A phenylalanine sits midway along the β-strand at the centre of this site on endo-polygalacturonase from Diabrotica virgifera virgifera, a pectin-degrading enzyme. The starting design, a 73-residue minibinder, paired a strand with that segment and laid a helix over the neighbouring loops. All structures and outcomes were computed by structure prediction, and none was measured in the laboratory.

Target sequence: MVFNGIKCTGSHGLSFSAGSNTNDHAKYATINNITFSNCELKDGAIGIHVKTKRGTGLITNVTYDHITMTGMQKDGIYINQDYGDVGNTTRDFQITNLKVSNVEGSIHGKGARAVHIVCNDKKCANWQWSNIDISGGAKDYCNFHPTGFDC

Starting design: LFKQSLVIYPFTYKDKDGEVQEGQTVHIYDDLAPDVDEQIEDEKAEIGADVKRIQGVENADVSIIRIPLKTNN

In silico complex, binder last:
Amino acid sequence: MVFNGIKCTGSHGLSFSAGSNTNDHAKYATINNITFSNCELKDGAIGIHVKTKRGTGLITNVTYDHITMTGMQKDGIYINQDYGDVGNTTRDFQITNLKVSNVEGSIHGKGARAVHIVCNDKKCANWQWSNIDISGGAKDYCNFHPTGFDC
Amino acid sequence: LFKQSLVIYPFTYKDKDGEVQEGQTVHIYDDLAPDVDEQIEDEKAEIGADVKRIQGVENADVSIIRIPLKTNN
């Protein structure tokens, strides 16, 4: 499924949510084969936000390609396998085959990070990232390192 | 089995000049999560709060358009 030419403002531009806030028994939760291409994100909080919560499952074959973002007040790209901060990690979801290419723009919130990755290296695999140029903010944070992106 | 939804959150607010402005956010949700309907509603509220804070306005109207995505299970 390809979503081309989406324009977002205001909040979390292009987002994914997987798992449950309250139920550890969310099984067979799979997000697969989603592409966002040629999208513009303006005047928001977080441009690209991938969130996983309680339960088990898979996010795979997700592509962000040719994305521009400006005026982000928080992170540019935030991959957060521990969303919701419910005490125990939600790091049982797998996030595989995440492609991010040709992303450019700026963020301007103090403490904001152009790239912010919180992912368990036992559950995150085969991320192919290239040509990421987001200016502003604090130093990137990555506890898992995509191929083709230095953080 | 893949069960996923595209959710579009269109919103409007009045800017400082009284002009109506429009925007949107786009989310993919996991339909197998037992509380996904509640998550969608909670995110609507968070988007409203974000729009008000970012734009410096007192009110924002946020809507929900949910489109189930077909899968080749």

Each variant was made from the best design so far, the incumbent, and compared with it. Substituted residues always belong to the binder, and the partners named for them belong to the target.

The first variant combined L32R and D35S, both in a loop. Leu32 had rested against the target's Tyr28 and Ala29, while Asp35 hydrogen-bonded to Ser20 and the Asn21 backbone. It scored level with the incumbent and was set aside. Arg32 only grazed the old partners, and Ser35 kept Asn21 but lost Ser20, suggesting a tolerant loop.

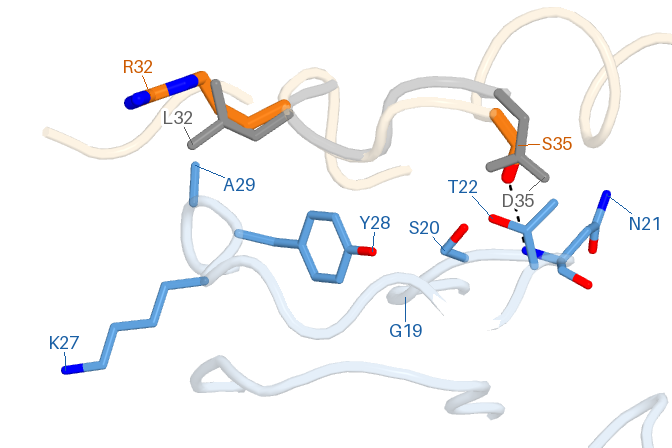
D35S and L32R near the target's Ser20, Asn21, Tyr28 and Ala29, with old side chains gray, new ones orange and target residues blue. Throughout, dashed lines are the polar contacts of just the one model drawn; the discussion ignores those that don't recur across predictions.

F11N replaced a strand residue lying on the target's Thr9 and Gly10, and I47V shortened a helix residue touching Ser11. The pair scored far below the incumbent. No reliable binding pose emerged, so the cause was uncertain, although asparagine offers little of phenylalanine's packing surface.

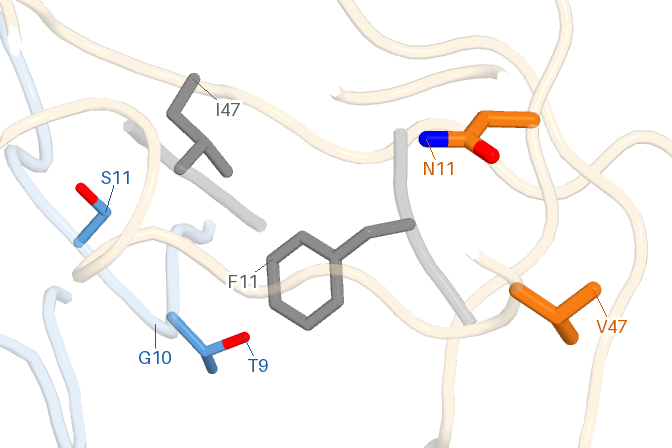
F11N and I47V, overlaid on the incumbent's pose, with the target's Thr9, Gly10 and Ser11.

Y29L, D30M, P34E and I47T were made together. Tyr29 had touched the target's Ser17, Pro34 its Ser20 and Ile47 its Ser11; Asp30 paired with the Ser17 backbone and hydrogen-bonded to that of Gly19. This was a much poorer predicted binder, and its position on the target was uncertain. Methionine cannot reproduce aspartate's side-chain hydrogen bonding, but any of the four changes could have contributed.

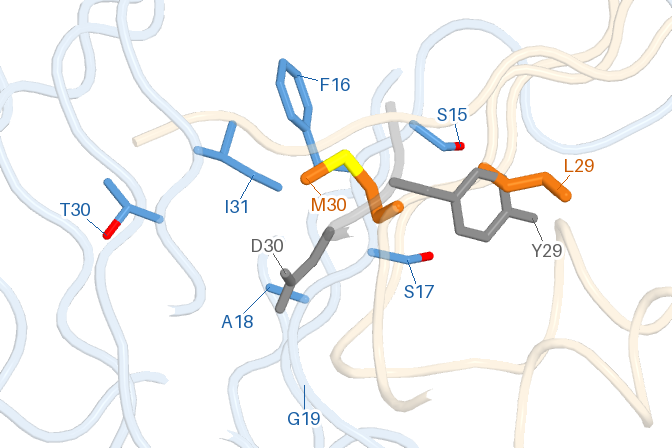
D30M and Y29L, overlaid on the incumbent's pose, beside the target's Ser17, Ala18 and Gly19.

Q39M was paired with I47V in the helix, where Gln39 had hydrogen-bonded to the target's Lys53 and Gly19 backbone, and Ile47 had met Ser11. The variant scored above the incumbent and replaced it. Met39 still lay against Lys53 without those bonds, and Val47 still reached Ser11, so the contacts did not explain the gain. Valine's presence here pointed to F11N as the likelier cause of the earlier drop.

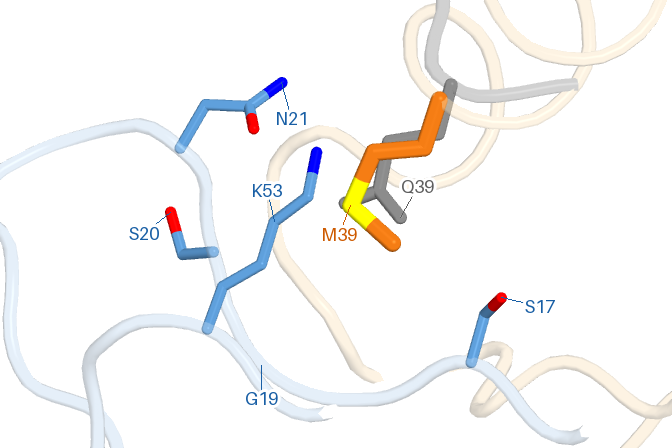
Q39M with the target's Gly19, Ser20 and Lys53.

Next came H27D, Y29F, L32Y and Q55K. His27 had contacted the target's Ser15, Tyr29 its Ser17 and Leu32 its Tyr28, while Gln55 merely brushed Asp43. A better predicted binder resulted, and all four were carried forward. Asp27 formed a salt bridge with Lys51 and hydrogen bonds to Ser17 and the Phe16 and Ser17 backbone. Phe29 stayed on Ser17, Tyr32 lay against Ala29, and Lys55 hydrogen-bonded to Thr9. A short carboxylate plausibly suited the nearby lysine and backbone amides, though its contribution was not isolated.

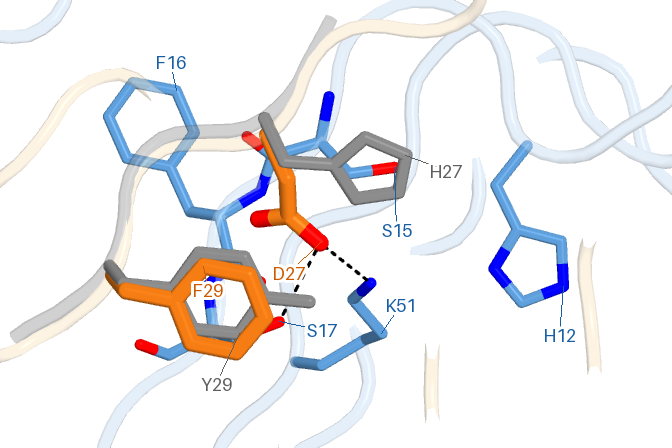
H27D and Y29F with the target's Ser15, Phe16, Ser17 and Lys51.

I28V trimmed a strand residue nestled among the target's Phe16, Ile31, Ile34 and Phe36, and Y32L changed the contact with Ala29. Predicted binding was essentially unchanged, and neither was kept. Val28 lost Ile34 but retained the other partners and the backbone pairing, while Leu32 still met Ala29. The hydrophobic patch apparently accepted a slightly smaller branched side chain.

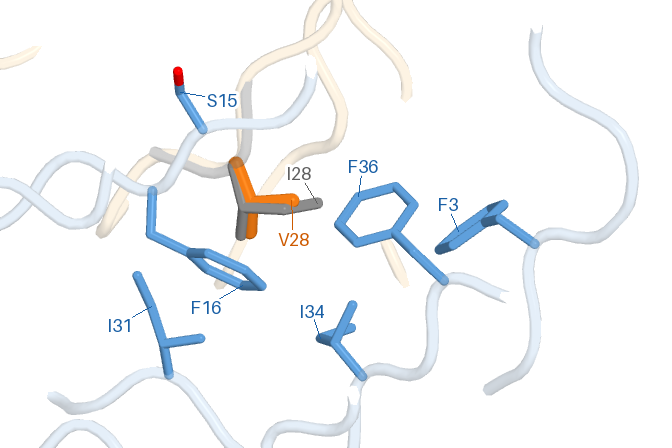
I28V among the target's Phe16, Ile31, Ile34 and Phe36.

Another variant carried Q24E, D27Y, V47Y and V51H. Gln24 had hydrogen-bonded to the backbone of the target's Lys7 and Thr9, Asp27 held the bridge to Lys51, and Val47 and Val51 sat on Ser11 and Gly10. It scored far below the incumbent and could not be placed with confidence. Removing the carboxylate and crowding the target's loop with rings were both possible causes.

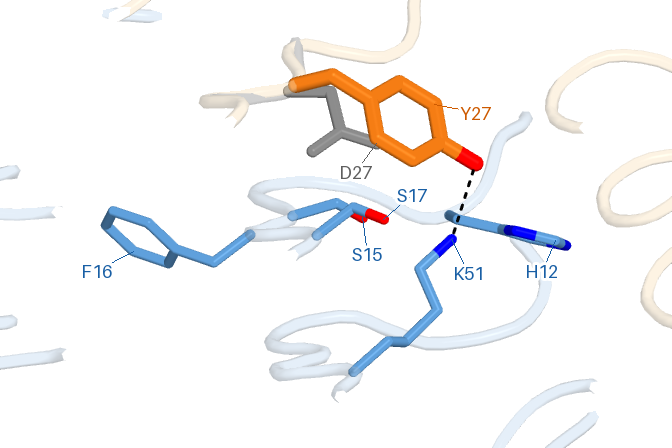
D27Y beside the target's Ser15, Phe16, Ser17 and Lys51.

Q4Y, G23L, F29N and D30K all fell in strands. Gln4 had touched the target's Ile31 and Ile34 and hydrogen-bonded to the Asn32 backbone, and Gly23 hardly reached Thr9. Phe29 covered Ser17, and Asp30 bonded to the Ser17 and Gly19 backbone. The result was a far poorer predicted binder with no dependable pose. Lysine cannot accept hydrogen bonds as aspartate does, which may have been one problem among several.

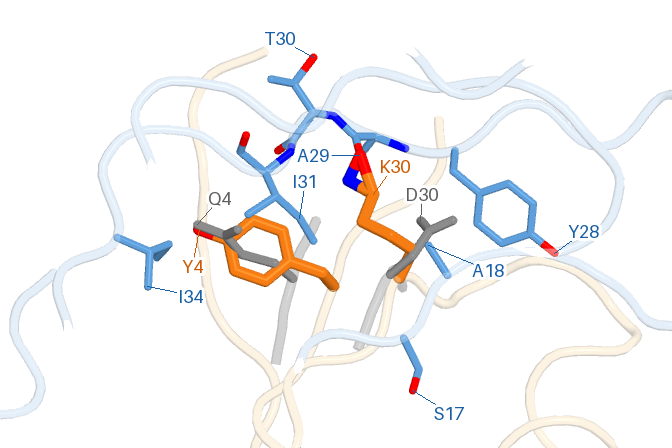
D30K and Q4Y with the target's Ser17, Ala18, Ile31 and Ile34.

T25F enlarged a residue resting on the target's Ser11, while D27K reversed the charge facing Lys51. Together they scored well below the incumbent. Phe25 spread onto His12 and Gly13, but Lys27 lost the aspartate's hydrogen bonds and put a positive charge beside Lys51, whose bridge to the binder's Glu43 also disappeared. Repulsion was the likeliest explanation, although the phenylalanine could not be excluded.

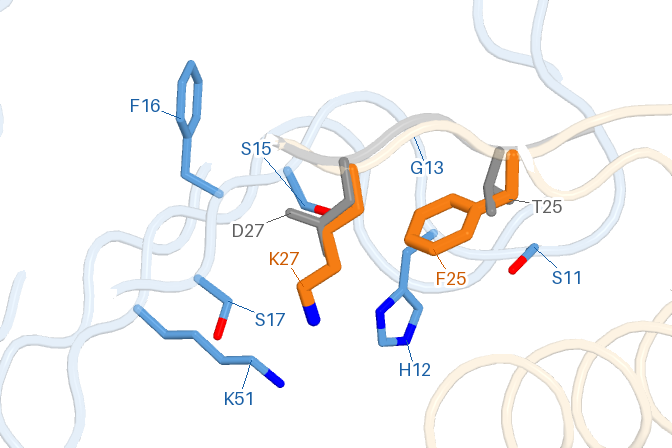
D27K and T25F with the target's Ser11, His12, Ser17 and Lys51.

K3T altered a loop residue that scarcely met the target's Thr30, and M39Q restored glutamine where methionine had lain on Gly19 and Lys53. This variant scored above the incumbent and succeeded it. Thr3 hydrogen-bonded to the Thr30 backbone, Gln39 regained its bonds to Gly19 and Lys53, and the binder's Thr71 engaged Thr30 and Asn32. The added polar contacts probably helped, but since position 39 had now changed in both directions in improved variants, neither residue was established as preferable.

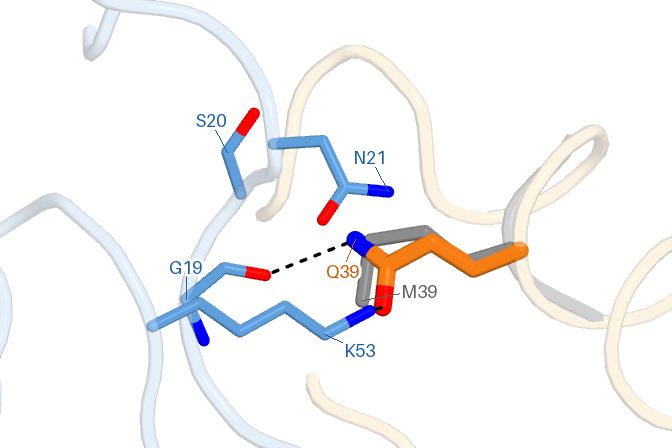
M39Q with the target's Gly19, Ser20 and Lys53.

I28A cut back the side chain lying on the target's Phe16, Ile31, Ile34 and Phe36, and K55R exchanged the lysine bonded to Thr9. The variant was a much poorer predicted binder, lacking a convincing pose. Arginine preserved the charge, so the likelier cause was that alanine, unlike valine, was too small for the hydrophobic patch.

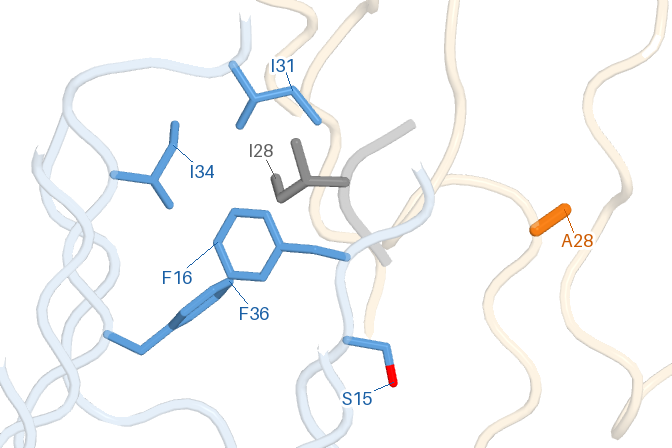
I28A, overlaid on the incumbent's pose, with the target's Phe16, Ile31, Ile34 and Phe36.

Q4R, T25I, E43K and L69M were then combined. Gln4 had contacted the target's Ile31, Asn32 and Ile34, and Thr25 its Ser11; Glu43 formed a salt bridge with Lys51, and Leu69 touched Met1 and Phe3. The design fell far below the incumbent. Ile25 added His12, but Arg4 kept only Ile31, Met69 kept only Met1, and Lys43 faced Lys51 with a like charge. Repulsion at that lysine was again plausible, compounded perhaps by the lost packing.

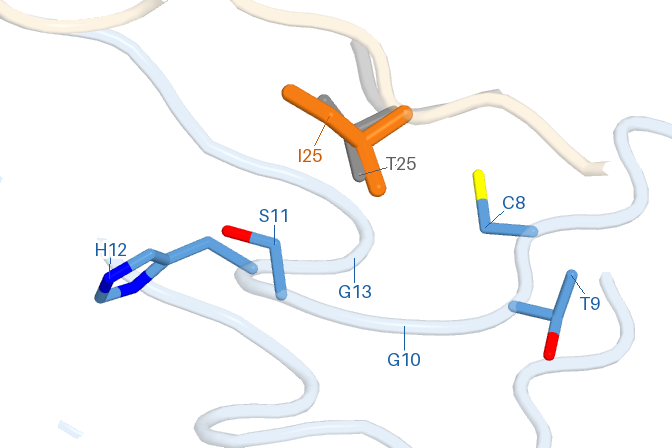
T25I beside the target's Ser11, His12 and Gly13.

G23L, V26N, I28Q and P34R affected the pairing strand and the following loop. Gly23 had grazed the target's Thr9 and Pro34 had touched His25, while Val26 lay on Leu14 and Phe36, and Ile28 filled the patch around Phe16. This variant scored far below the incumbent, with no trustworthy placement. Polar amides at 26 and 28 probably matched the nonpolar surface badly.

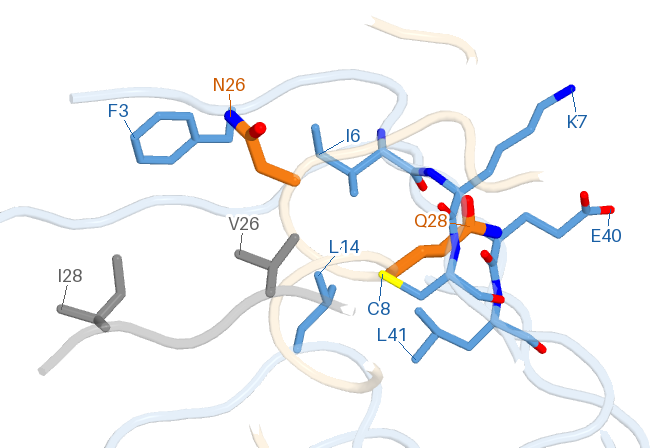
I28Q and V26N, overlaid on the incumbent's pose, with target residues including Phe3, Ile6, Cys8 and Leu14.

T25I was also tried with R53K. Thr25 had rested on the target's Ser11, and Arg53 had hydrogen-bonded to Gln73 while lying near the like-charged Lys74. The pair scored about the same as the incumbent, which was retained. Ile25 again reached His12, and the binder's Lys53 made no consistent contact. Arg53 thus seemed dispensable, and T25I an unlikely cause of the earlier four-substitution decline.

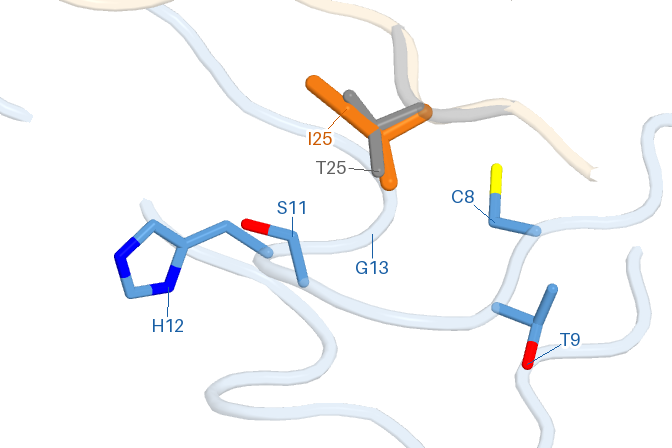
T25I with the target's Thr9, Ser11 and His12.

F11S and Q24F changed residues at the same target loop, where Phe11 had covered Thr9 and Gln24 had bonded to the Lys7 and Thr9 backbone. A far poorer predicted binder followed, its pose unresolved. Serine removed the ring, as asparagine had, and phenylalanine lacks glutamine's hydrogen-bonding amide; either loss might have sufficed.

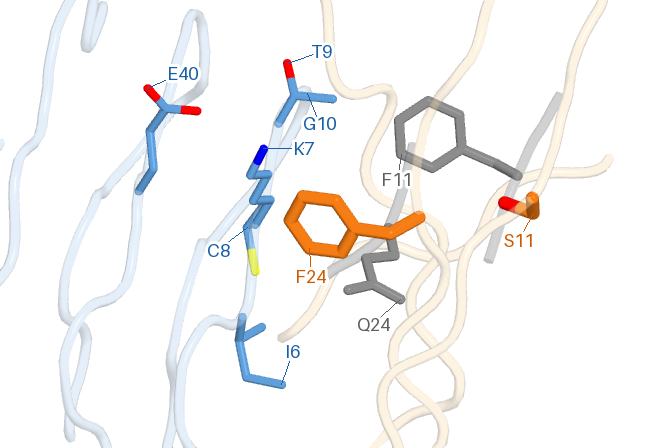
Q24F and F11S, overlaid on the incumbent's pose, with the target's Lys7, Thr9 and Gly10.

Q24V, D30K, Y32F and D50L formed another set. Gln24 had bonded to the target's Lys7 and Thr9, Asp30 to Ser17 and Gly19, and Asp50 to Ser11, while Tyr32 touched Lys27 and Ala29. It scored much below the incumbent and had no reliable pose. Position 32 had been permissive, so the lost polar side chains at 24, 30 and 50 were more suspect.

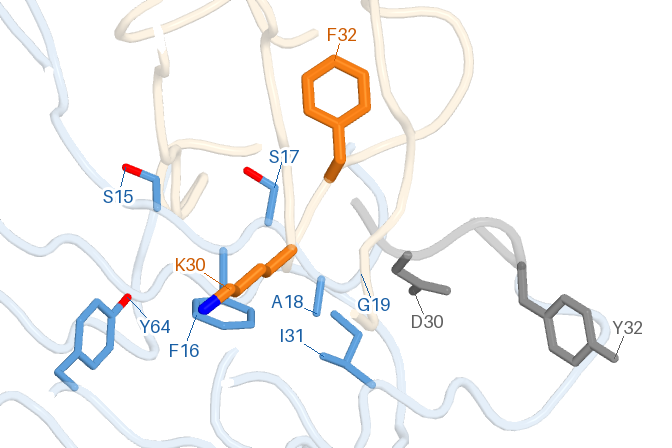
D30K and Y32F, overlaid on the incumbent's pose, with the target's Ser17, Ala18 and Gly19.

Q4N, F29Q, I54Q and N73G were introduced together. Gln4 had spanned the target's Ile31, Asn32 and Ile34, and Phe29 had covered Ser17. Ile54 lay among Gly10, Gly44, Ala45 and Gln73, whereas Asn73 only brushed Asn33. The variant was a much poorer predicted binder, with uncertain placement. Reduced packing at 4, 29 or 54 was a reasonable but unconfirmed explanation.

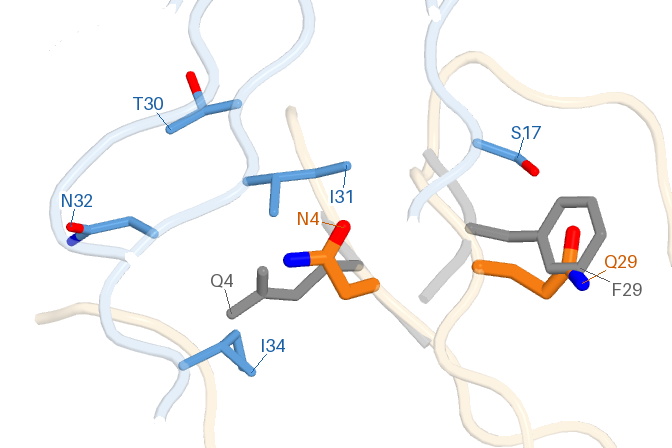
Q4N and F29Q, overlaid on the incumbent's pose, with the target's Ser17, Ile31, Asn32 and Ile34.

The best design overall was the variant that introduced K3T and M39Q. It differed from the start by K3T, H27D, Y29F, L32Y, I47V and Q55K, and was a far better predicted binder, with a confidently modelled interface.

Final design: LFTQSLVIYPFTYKDKDGEVQEGQTVDIFDDYAPDVDEQIEDEKAEVGADVKRIKGVENADVSIIRIPLKTNN

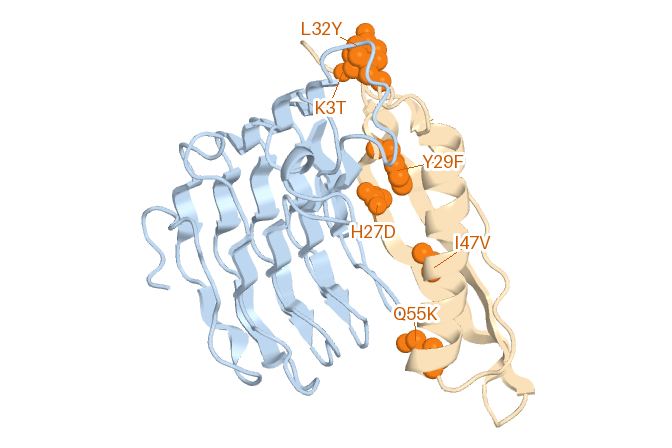
The final complex, with the target pale blue, the binder pale orange and side chains that differ from the start shown as orange spheres.

The predictions favored a binder whose strand, from residue 24 to 30, paired with the target's backbone at Thr9, Gly13, Ser15 and Ser17. Its nonpolar face called for branched hydrophobic side chains: valine at 26 against the target's Leu14 and Phe36, and isoleucine or valine at 28 against Phe16 and its neighbours. Its other face favored aspartate at 27, joining the binder's Glu43 around the target's Lys51.

Since every variant combined substitutions, individual preferences remained inferences. The better designs retained glutamine at binder positions 4 and 24, aspartate at 30, aromatic rings at 11 and 29, and compact aliphatic residues at 47, 51 and 54. Threonine at 3 and lysine at 55 added hydrogen bonds, while positions 25, 32, 35, 39 and 53 allowed some variation. The predictions argued most clearly against positive charge beside the target's Lys51, and against very small or polar side chains on the hydrophobic patch around its Phe16.